# Changes to a two-helix minibinder against EspC

A phenylalanine on a helix of the target lies against both helices of the 71-residue starting binder. That target is the excreted virulence factor EspC (Type VII ESX diderm) from Pseudonocardiaceae. Nothing here is measured; all structures and binding effects are computed predictions.

Target sequence: MSLDELHRLLAAVHSGMADARAHFDRARGLLQESRRAIVDAQAQAQPWLPPQLANAFDQLDTQTGRLDNADELLNRYEARL

Starting binder: MEEIEEELIEELRELRKEIVEIISILTDLIKELSNSKSPNANPGKIRKAIAAIQEVIASLKEALKDLDELD

Predicted starting complex, target first:
């Protein structure tokens, strides 16, 4: 594999990871919108939220961290070239 | 160097697996909201919440496609 081919591969990985991160950001914003709609639907002083909603937020945050770790690994690999 | 590549590949594989799990959680959430019999809740606003969750699922499926292309 030539150095030029390696650079193109790494750029493609960076681009794909950035696109995935953008979808995570969008997903989190939409999930916040859904939470607001569920609360608004109840119109009560003590609205109930399904536990699956909190679980989904937690998982999104955890997987965002995993994506950050992957990006750091990629940067470390590139620094050693 | 193969160790960093292997670690990166494993992180991305785990990420794809966990995205599938999040989609499963959101699917269960939609079922919960759709099957609720206890309607202190406005049905129109519940449908709006379900629609937003469906959009979350769609966005996560796009992320899966992006990650699948990295293989």
């Amino acid at each position: 594999m030539s150095l030029d081919e390696l650079h193109r591969l790494l750029a493609a990985v960076h681009s794909g990871m950035a696109d995935a991160r953008a979808h995570f950001d969008r997903a989190r914003g939409l999930l916040q919108e859904s939470r607001r709609a569920i609360v608004d639907a109840q119109a009560q002083a003590q609205p109930w939220l399904p536990p699956q909603l909190a679980n989904a937020f937690d998982q999104l945050d955890t997987q965002t961290g995993r994506l950050d770790n992957a990006d750091e690994l990629l940067n470390r690999y590139e620094a050693r070239l | 160097m193969e160790e960093i590549e292997e670690e990166l590949i494993e992180e991305l594989r785990e990420l794809r697996k966990e995205i599938v799990e999040i989609i499963s959680i959101l699917t269960d959430l939609i079922k919960e909201l759709s099957n609720s019999k206890s309607p202190n809740a406005n049905p129109g606003k519940i449908r709006k919440a379900i629609a937003a969750i469906q959009e979350v699922i769609a966005s996560l499926k796009e992320a899966l496609k992006d990650l699948d292309e990295l293989d």

Binder residues are spelled out (leucine 15), while target residues take three-letter names (Phe24). Each trial is made on and compared with the incumbent, the best design so far.

1. Leucine 26 to glutamate and leucine 60 to isoleucine alter residues touching Ala56 and the Phe24/Ala27 pair, respectively. On a quick pass, the changes seem to hurt predicted binding. Isoleucine keeps both partners, while glutamate only grazes Leu31 and Ala56. A charge beside those nonpolar residues is a plausible cost.

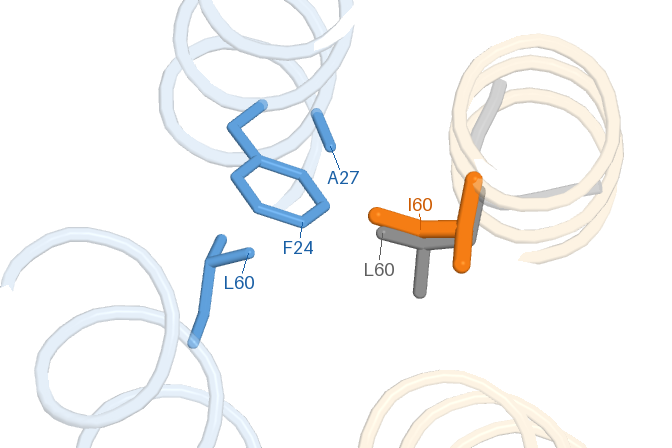
Leucine 60 to isoleucine, old side chain gray and new orange, with target Phe24, Ala27 and Leu60 in blue. In every panel, a dashed line is a polar contact in that particular model; a bond that most other predictions lack is treated as absent in the text.

2. Glutamate 11 to valine replaces a side chain that salt-bridges Arg66 and hydrogen-bonds Asn69; alanine 41 to proline alters the binder's loop near the target's Ala41. Binding is evaluated and is predicted to suffer. Valine loses both polar links, while proline rests against Ala41 and Gln42. Either change could be responsible, since proline also restricts the loop's backbone.

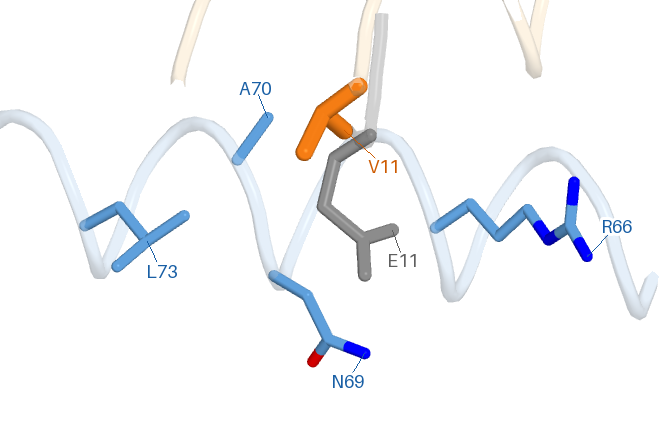
Glutamate 11 to valine, with target Arg66, Asn69, Ala70 and Leu73.

3. This trial combines isoleucine 4 to valine, leucine 15 to phenylalanine and leucine 26 to glycine. Isoleucine 4 touches Leu73, Tyr77 and Arg80; leucine 15 sits among Phe24, Gln63, Arg66 and Leu67; leucine 26 meets Ala56. Provided all three changes are present, the binder's hold is expected to loosen. Phenylalanine keeps its neighbours, but valine retains only Tyr77 and glycine has no stable partner, suggesting a cost from thinner packing.

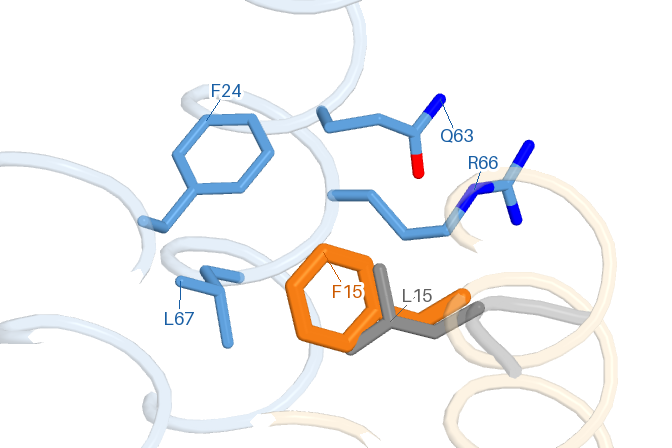
Leucine 15 to phenylalanine, with target Phe24, Gln63, Arg66 and Leu67.

4. Methionine 1 lies against Arg80, and glutamate 55 salt-bridges Arg26 while touching Leu30. The binder is modified through methionine 1 to tryptophan and glutamate 55 to leucine, and its computed affinity falls. Tryptophan reaches Leu6, Leu9, Leu10, Leu74 and Tyr77, and leucine keeps only Leu30. Isoleucine 4 loses Arg80 and leucine 8 loses Leu74, so the large ring may disturb existing packing.

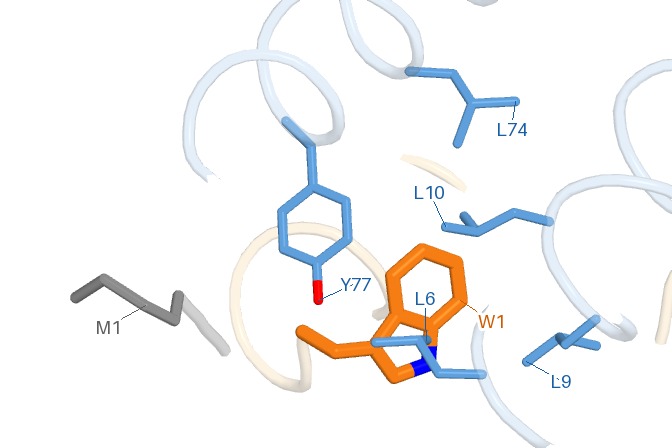
Methionine 1 to tryptophan, the old binder laid onto the new pose, with target Leu6, Leu9, Leu10, Leu74 and Tyr77.

5. Leucine 15 to arginine and glutamate 55 to glutamine alter the contact with Phe24 and the bridge to Arg26. Scoring the pair predicts poorer binding. Glutamine keeps only Leu30. Arginine hydrogen-bonds Gln63 but leaves Phe24 and Leu67 and approaches Arg66, probably trading hydrophobic packing for charge repulsion.

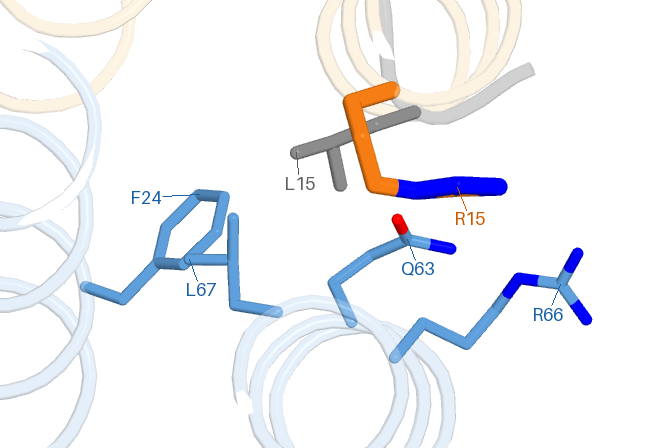
Leucine 15 to arginine, with target Phe24, Gln63, Arg66 and Leu67.

6. The changes are glutamate 5 to arginine, near Tyr77; isoleucine 22 to alanine, against Gln59 and Leu60; and serine 36 to phenylalanine, at a loop position with no regular partner. In this variant, predicted recognition improves, and it becomes the incumbent. Arginine still grazes Tyr77, alanine keeps Gln59, and phenylalanine meets Gln42 and Trp48. The added aromatic packing may help, as may a new salt bridge from glutamate 18 to Arg66.

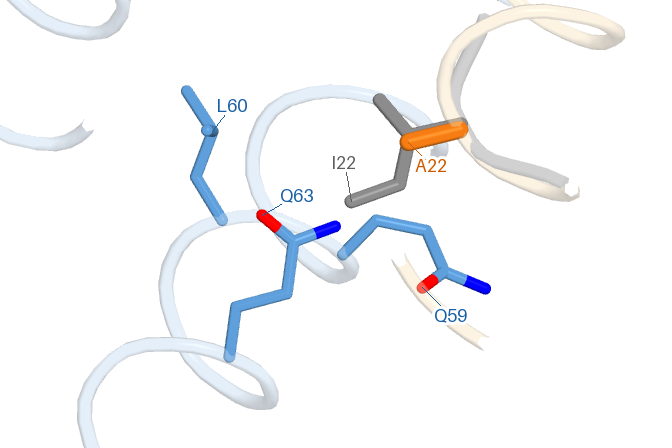
Isoleucine 22 to alanine, with target Gln59, Leu60 and Gln63.

7. Isoleucine 4 to lysine, glutamate 55 to serine and alanine 63 to glutamate come together. The old residues touch, respectively, the stretch from Leu73 to Arg80, Arg26 and Leu30, and Ala20 and Phe24. A quick pass predicts much weaker binding. Lysine sits near the like-charged Arg76, and glutamate presses against Ala20, His23 and Phe24. Both charges look poorly accommodated, and serine 59 loses its hydrogen bond to the His23 backbone.

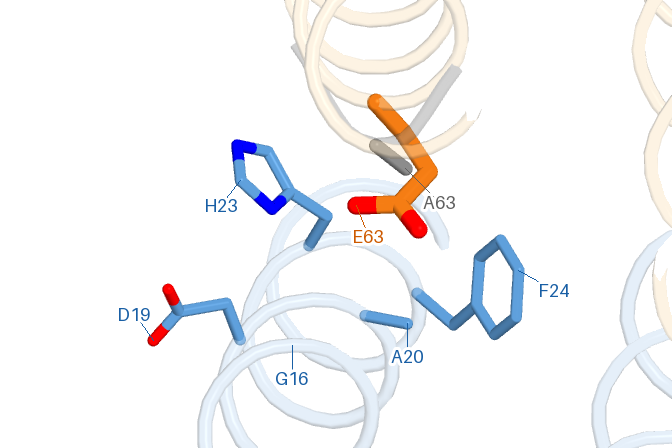
Alanine 63 to glutamate, with target Ala20, His23 and Phe24.

8. Leucine 15 to glycine removes the side chain beside Phe24 and Leu67, while alanine 41 to glycine trims a marginal loop contact. On evaluation, modelled binding is badly hurt. Glycine 15 merely brushes Gln63 and Arg66, and the loop contact stays marginal. An unfilled hydrophobic space and a more flexible backbone are likely reasons.

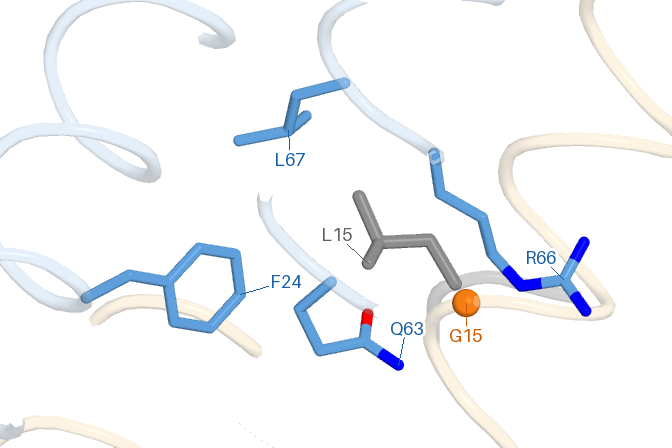
Leucine 15 to glycine, with target Phe24, Gln63, Arg66 and Leu67.

9. Leucine 29 to aspartate alters a contact with Pro50, Gln52 and Leu53. It comes with alanine 63 to phenylalanine, against Ala20 and Phe24, and aspartate 66 to leucine, near Asp19. With these present, the hold is expected to loosen greatly. The binder cannot be placed reliably, so its new contacts are unknown. Buried charge at position 29 and crowding at 63 are possibilities only.

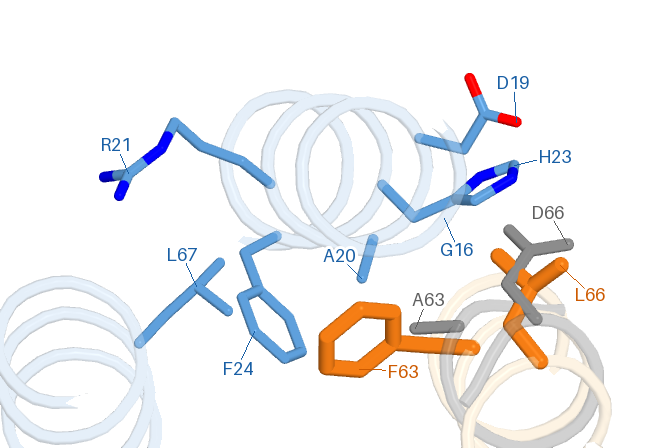
Alanine 63 to phenylalanine and aspartate 66 to leucine, laid onto the earlier design's pose, with target Asp19, Ala20, His23 and Phe24.

10. Isoleucine 9 has no lasting target contact, while glutamate 55 still pairs with Arg26. Through isoleucine 9 to methionine and glutamate 55 to alanine, computed affinity rises, and both changes are kept. Methionine stays off the interface, alanine retains Leu30, and glutamate 32 gains Trp48. The Arg26 bridge appears dispensable, though the contacts do not clearly explain the gain.

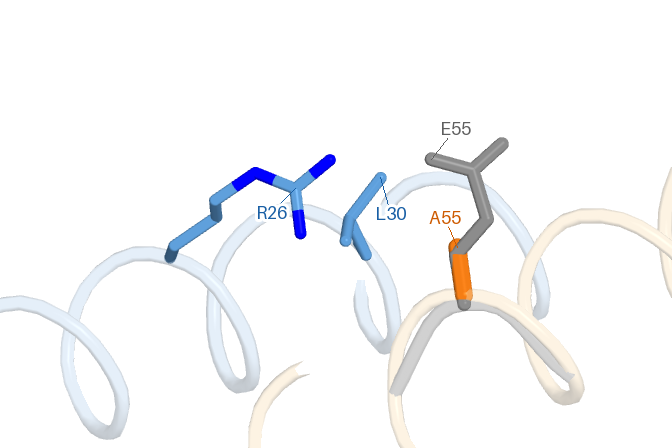
Glutamate 55 to alanine, with target Arg26 and Leu30.

11. Three nonpolar residues grow: leucine 15 to phenylalanine, beside Phe24; valine 56 to methionine, against Ala27, Leu30 and Leu31; and leucine 70 to phenylalanine, against Val13. Scoring predicts far poorer binding. All keep their partners, and phenylalanine 70 adds Ala12 and Gly16. However, first-helix contacts with Leu73, Gln63 and Gln59 are lost or rearranged, hinting that extra bulk shifts the fit.

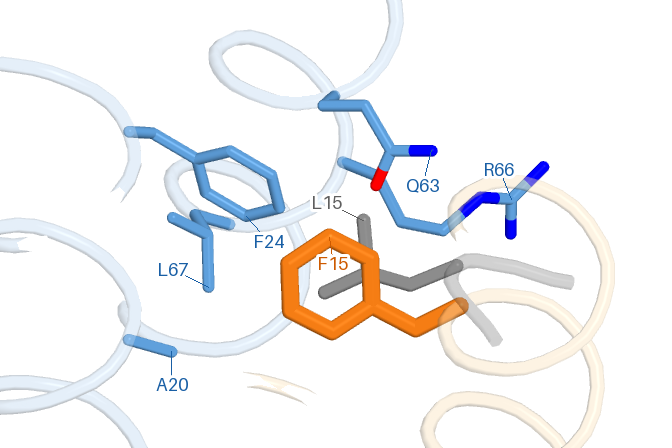
Leucine 15 to phenylalanine, with target Ala20, Phe24, Gln63, Arg66 and Leu67.

12. Glutamate 11 to aspartate, leucine 26 to valine and aspartate 66 to asparagine alter residues facing Arg66, Ala56 and Asp19, respectively. Predicted recognition about equals that of the incumbent, which stays. Aspartate 11 keeps the salt bridge and hydrogen-bonds Asn69 and the Ala70 backbone, while the other two make only faint contact. Polar gains may offset looser packing.

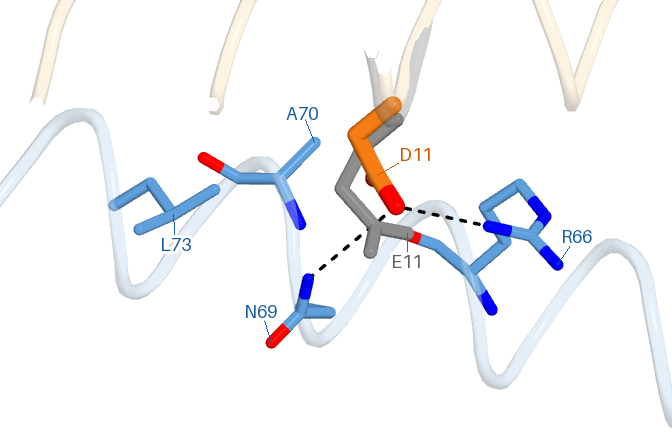
Glutamate 11 to aspartate, with target Arg66, Asn69, Ala70 and Leu73.

13. Alanine 41 to methionine, near Ala41, joins isoleucine 53 to tyrosine, against Ser34, and aspartate 66 to glutamine, near Asp19. At a quick pass, predicted binding seems severely hurt. Methionine meets Ala41 and Gln42, glutamine touches Asp19, and tyrosine spreads across Leu31, Ser34, Ile38 and Leu53. Alanine 49 loses its backbone hydrogen bond to Ser34 and phenylalanine 36 loses Gln42, so the larger residues may displace their neighbours.

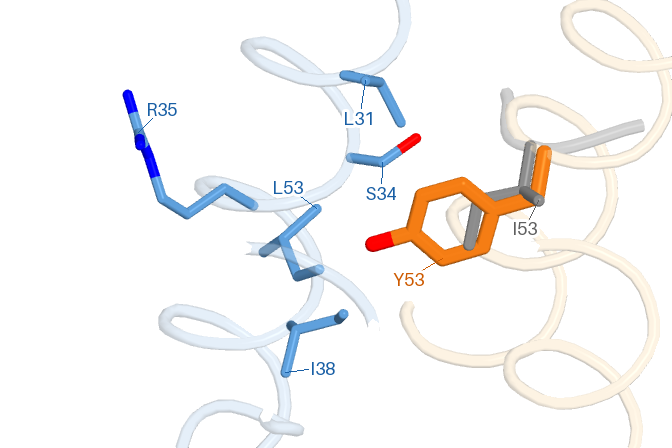
Isoleucine 53 to tyrosine, with target Leu31, Ser34, Ile38 and Leu53.

14. Glutamate 11 to threonine replaces a salt-bridge partner of Arg66, alongside arginine 16 to methionine, off the interface, and alanine 22 to glycine, against Gln59. Evaluated together, they help modelled binding and are carried forward. Threonine rests on Arg66 and Ala70, methionine finds no partner, and glycine skims Gln59 and Gln63. Leucine 8 takes over Leu73 from isoleucine 4. Glutamate 18 still pairs with Arg66, which may make a second bridge unnecessary.

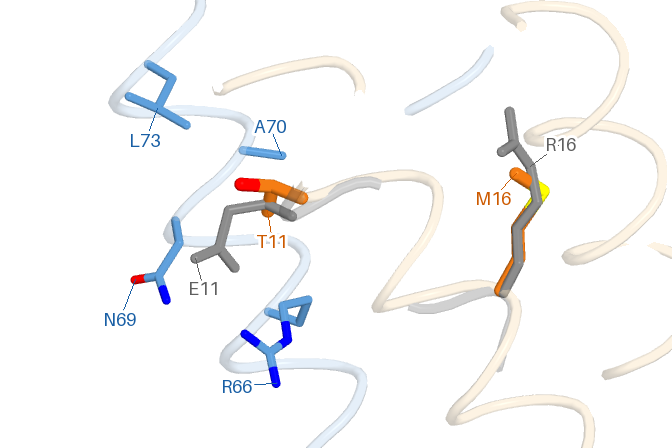
Glutamate 11 to threonine and arginine 16 to methionine, with target Arg66, Asn69, Ala70 and Leu73.

15. The changes are isoleucine 19 to glutamine, against Phe24 and Gln63; isoleucine 25 to glutamine, against Gln52, Asn55, Ala56 and Gln59; and alanine 52 to methionine, against Ser34. With all three in place, the predicted hold loosens sharply. Glutamine 19 keeps its partners and methionine adds Glu33, but glutamine 25 scarcely reaches Asn55 and Gln59. Reduced nonpolar packing probably contributes, as may the loss of alanine 49's hydrogen bond to Ser34.

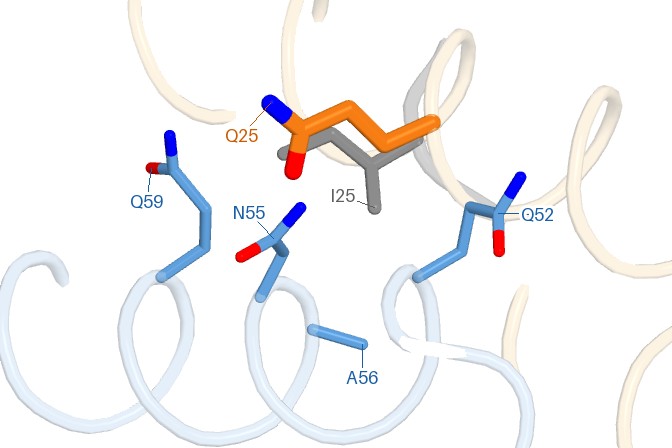
Isoleucine 25 to glutamine, with target Gln52, Asn55, Ala56 and Gln59.

16. Glutamate 18 has a salt bridge to Arg66 and a backbone hydrogen bond to Gln63, and phenylalanine 36 lies on Gln42 and Trp48. The binder is modified through glutamate 18 to asparagine and phenylalanine 36 to alanine, and computed affinity falls steeply. Asparagine hydrogen-bonds Gln59 and touches Arg66 without pairing its charge, while alanine loses both loop partners. Either loss could account for the drop.

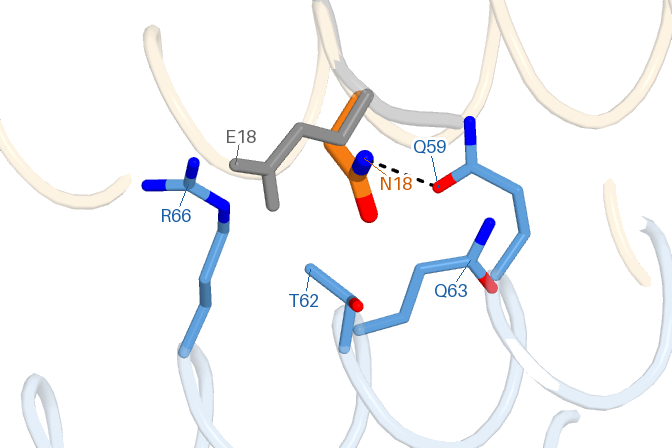
Glutamate 18 to asparagine, with target Gln59, Thr62, Gln63 and Arg66.

17. Glutamate 18 to aspartate shortens the acid facing Arg66, and valine 56 to threonine puts a hydroxyl by Ala27, Leu30 and Leu31. Scoring suggests essentially unchanged predicted binding, so the incumbent stands. Aspartate preserves the salt bridge, while threonine keeps only Ala27. Charge may matter more than length at position 18.

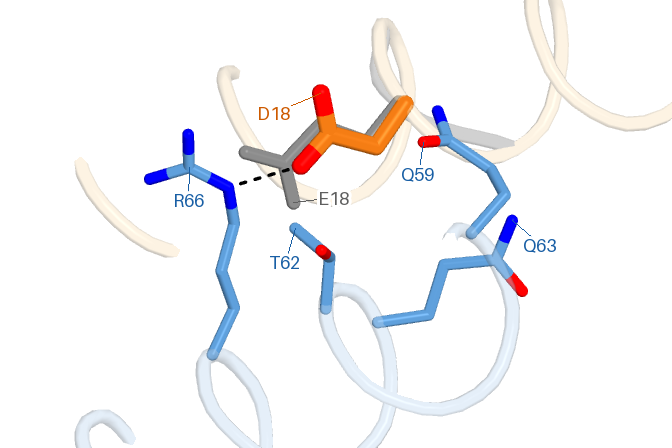
Glutamate 18 to aspartate, with target Gln59, Thr62, Gln63 and Arg66.

18. Arginine 5 to alanine shrinks a residue grazing Tyr77. Aspartate 66 to threonine replaces an acid that hydrogen-bonds His23 and lies near Asp19. In this variant, modelled recognition is improved, making it the incumbent. Alanine settles against Tyr77 and threonine against Gly16. Closer packing and relief of repulsion from Asp19 are both plausible contributors.

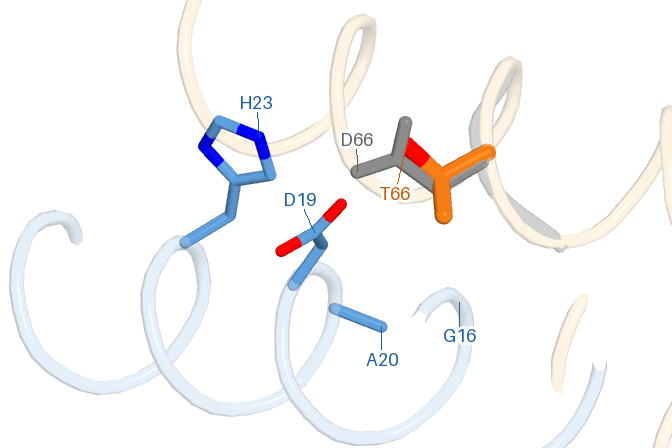
Aspartate 66 to threonine, with target Gly16, Asp19, Ala20 and His23.

19. Leucine 15 to arginine, amid Phe24, Gln63, Arg66 and Leu67, accompanies proline 43 to lysine and aspartate 68 to lysine, both off the interface. A quick pass predicts a large loss of binding. Neither lysine engages the target, and arginine keeps only the like-charged Arg66. As in trial 5, repulsion and lost packing are the likely causes.

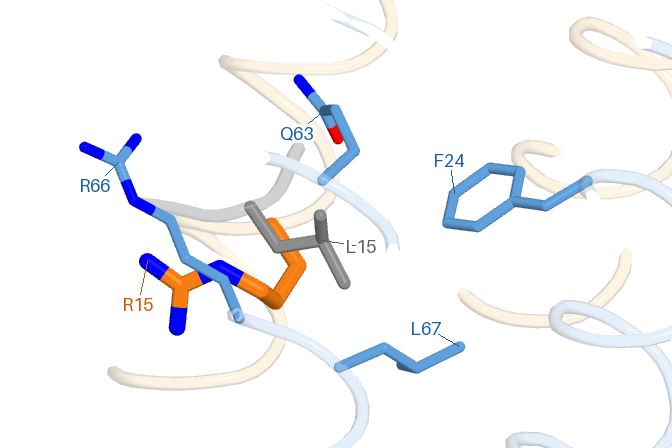
Leucine 15 to arginine, with target Phe24, Gln63, Arg66 and Leu67.

The best design overall comes from trial 18 and accumulates trials 6, 10, 14 and 18. It differs from the start by alanine 5, methionine 9, threonine 11, methionine 16, glycine 22, phenylalanine 36, alanine 55 and threonine 66. Its predicted binding is far better than the start's, and its interface is modelled with confidence.

Final binder: MEEIAEELMETLRELMKEIVEGISILTDLIKELSNFKSPNANPGKIRKAIAAIQAVIASLKEALKTLDELD

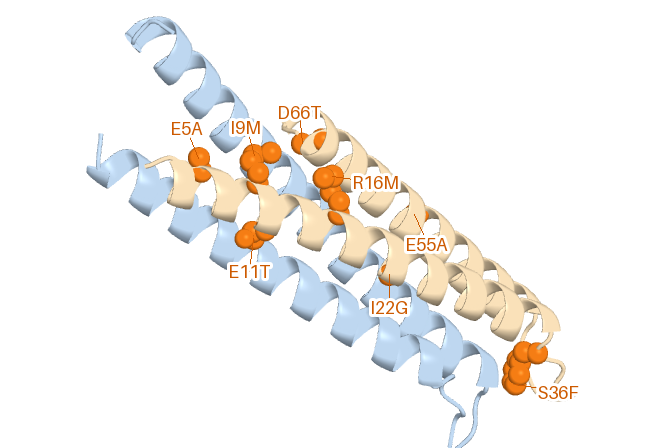
The final complex, target pale blue and binder pale orange, with side chains that differ from the start as orange spheres.

No change is tested alone, so what this target wants at each position is an inference. The predictions favor a row of medium-sized aliphatic residues along the binder's first helix: leucine 15 and isoleucine 19 at Phe24, isoleucine 4 at Tyr77, and positions 25, 26 and 29 along Pro50 to Gln59. They also favor an acid at 18 for Arg66 and an aromatic ring at 36 for Trp48. Small, uncharged residues suit positions 5, 22, 55, 63 and 66, and threonine suits 11 when the acid at 18 is present.

The predictions disfavor replacing leucine 15 with a charged, aromatic or tiny residue, placing charge at 4, 26, 29 or 63, and adding bulk at 53 or 63. Large side chains that reach more of the target often come with lost contacts elsewhere and weaker predicted binding.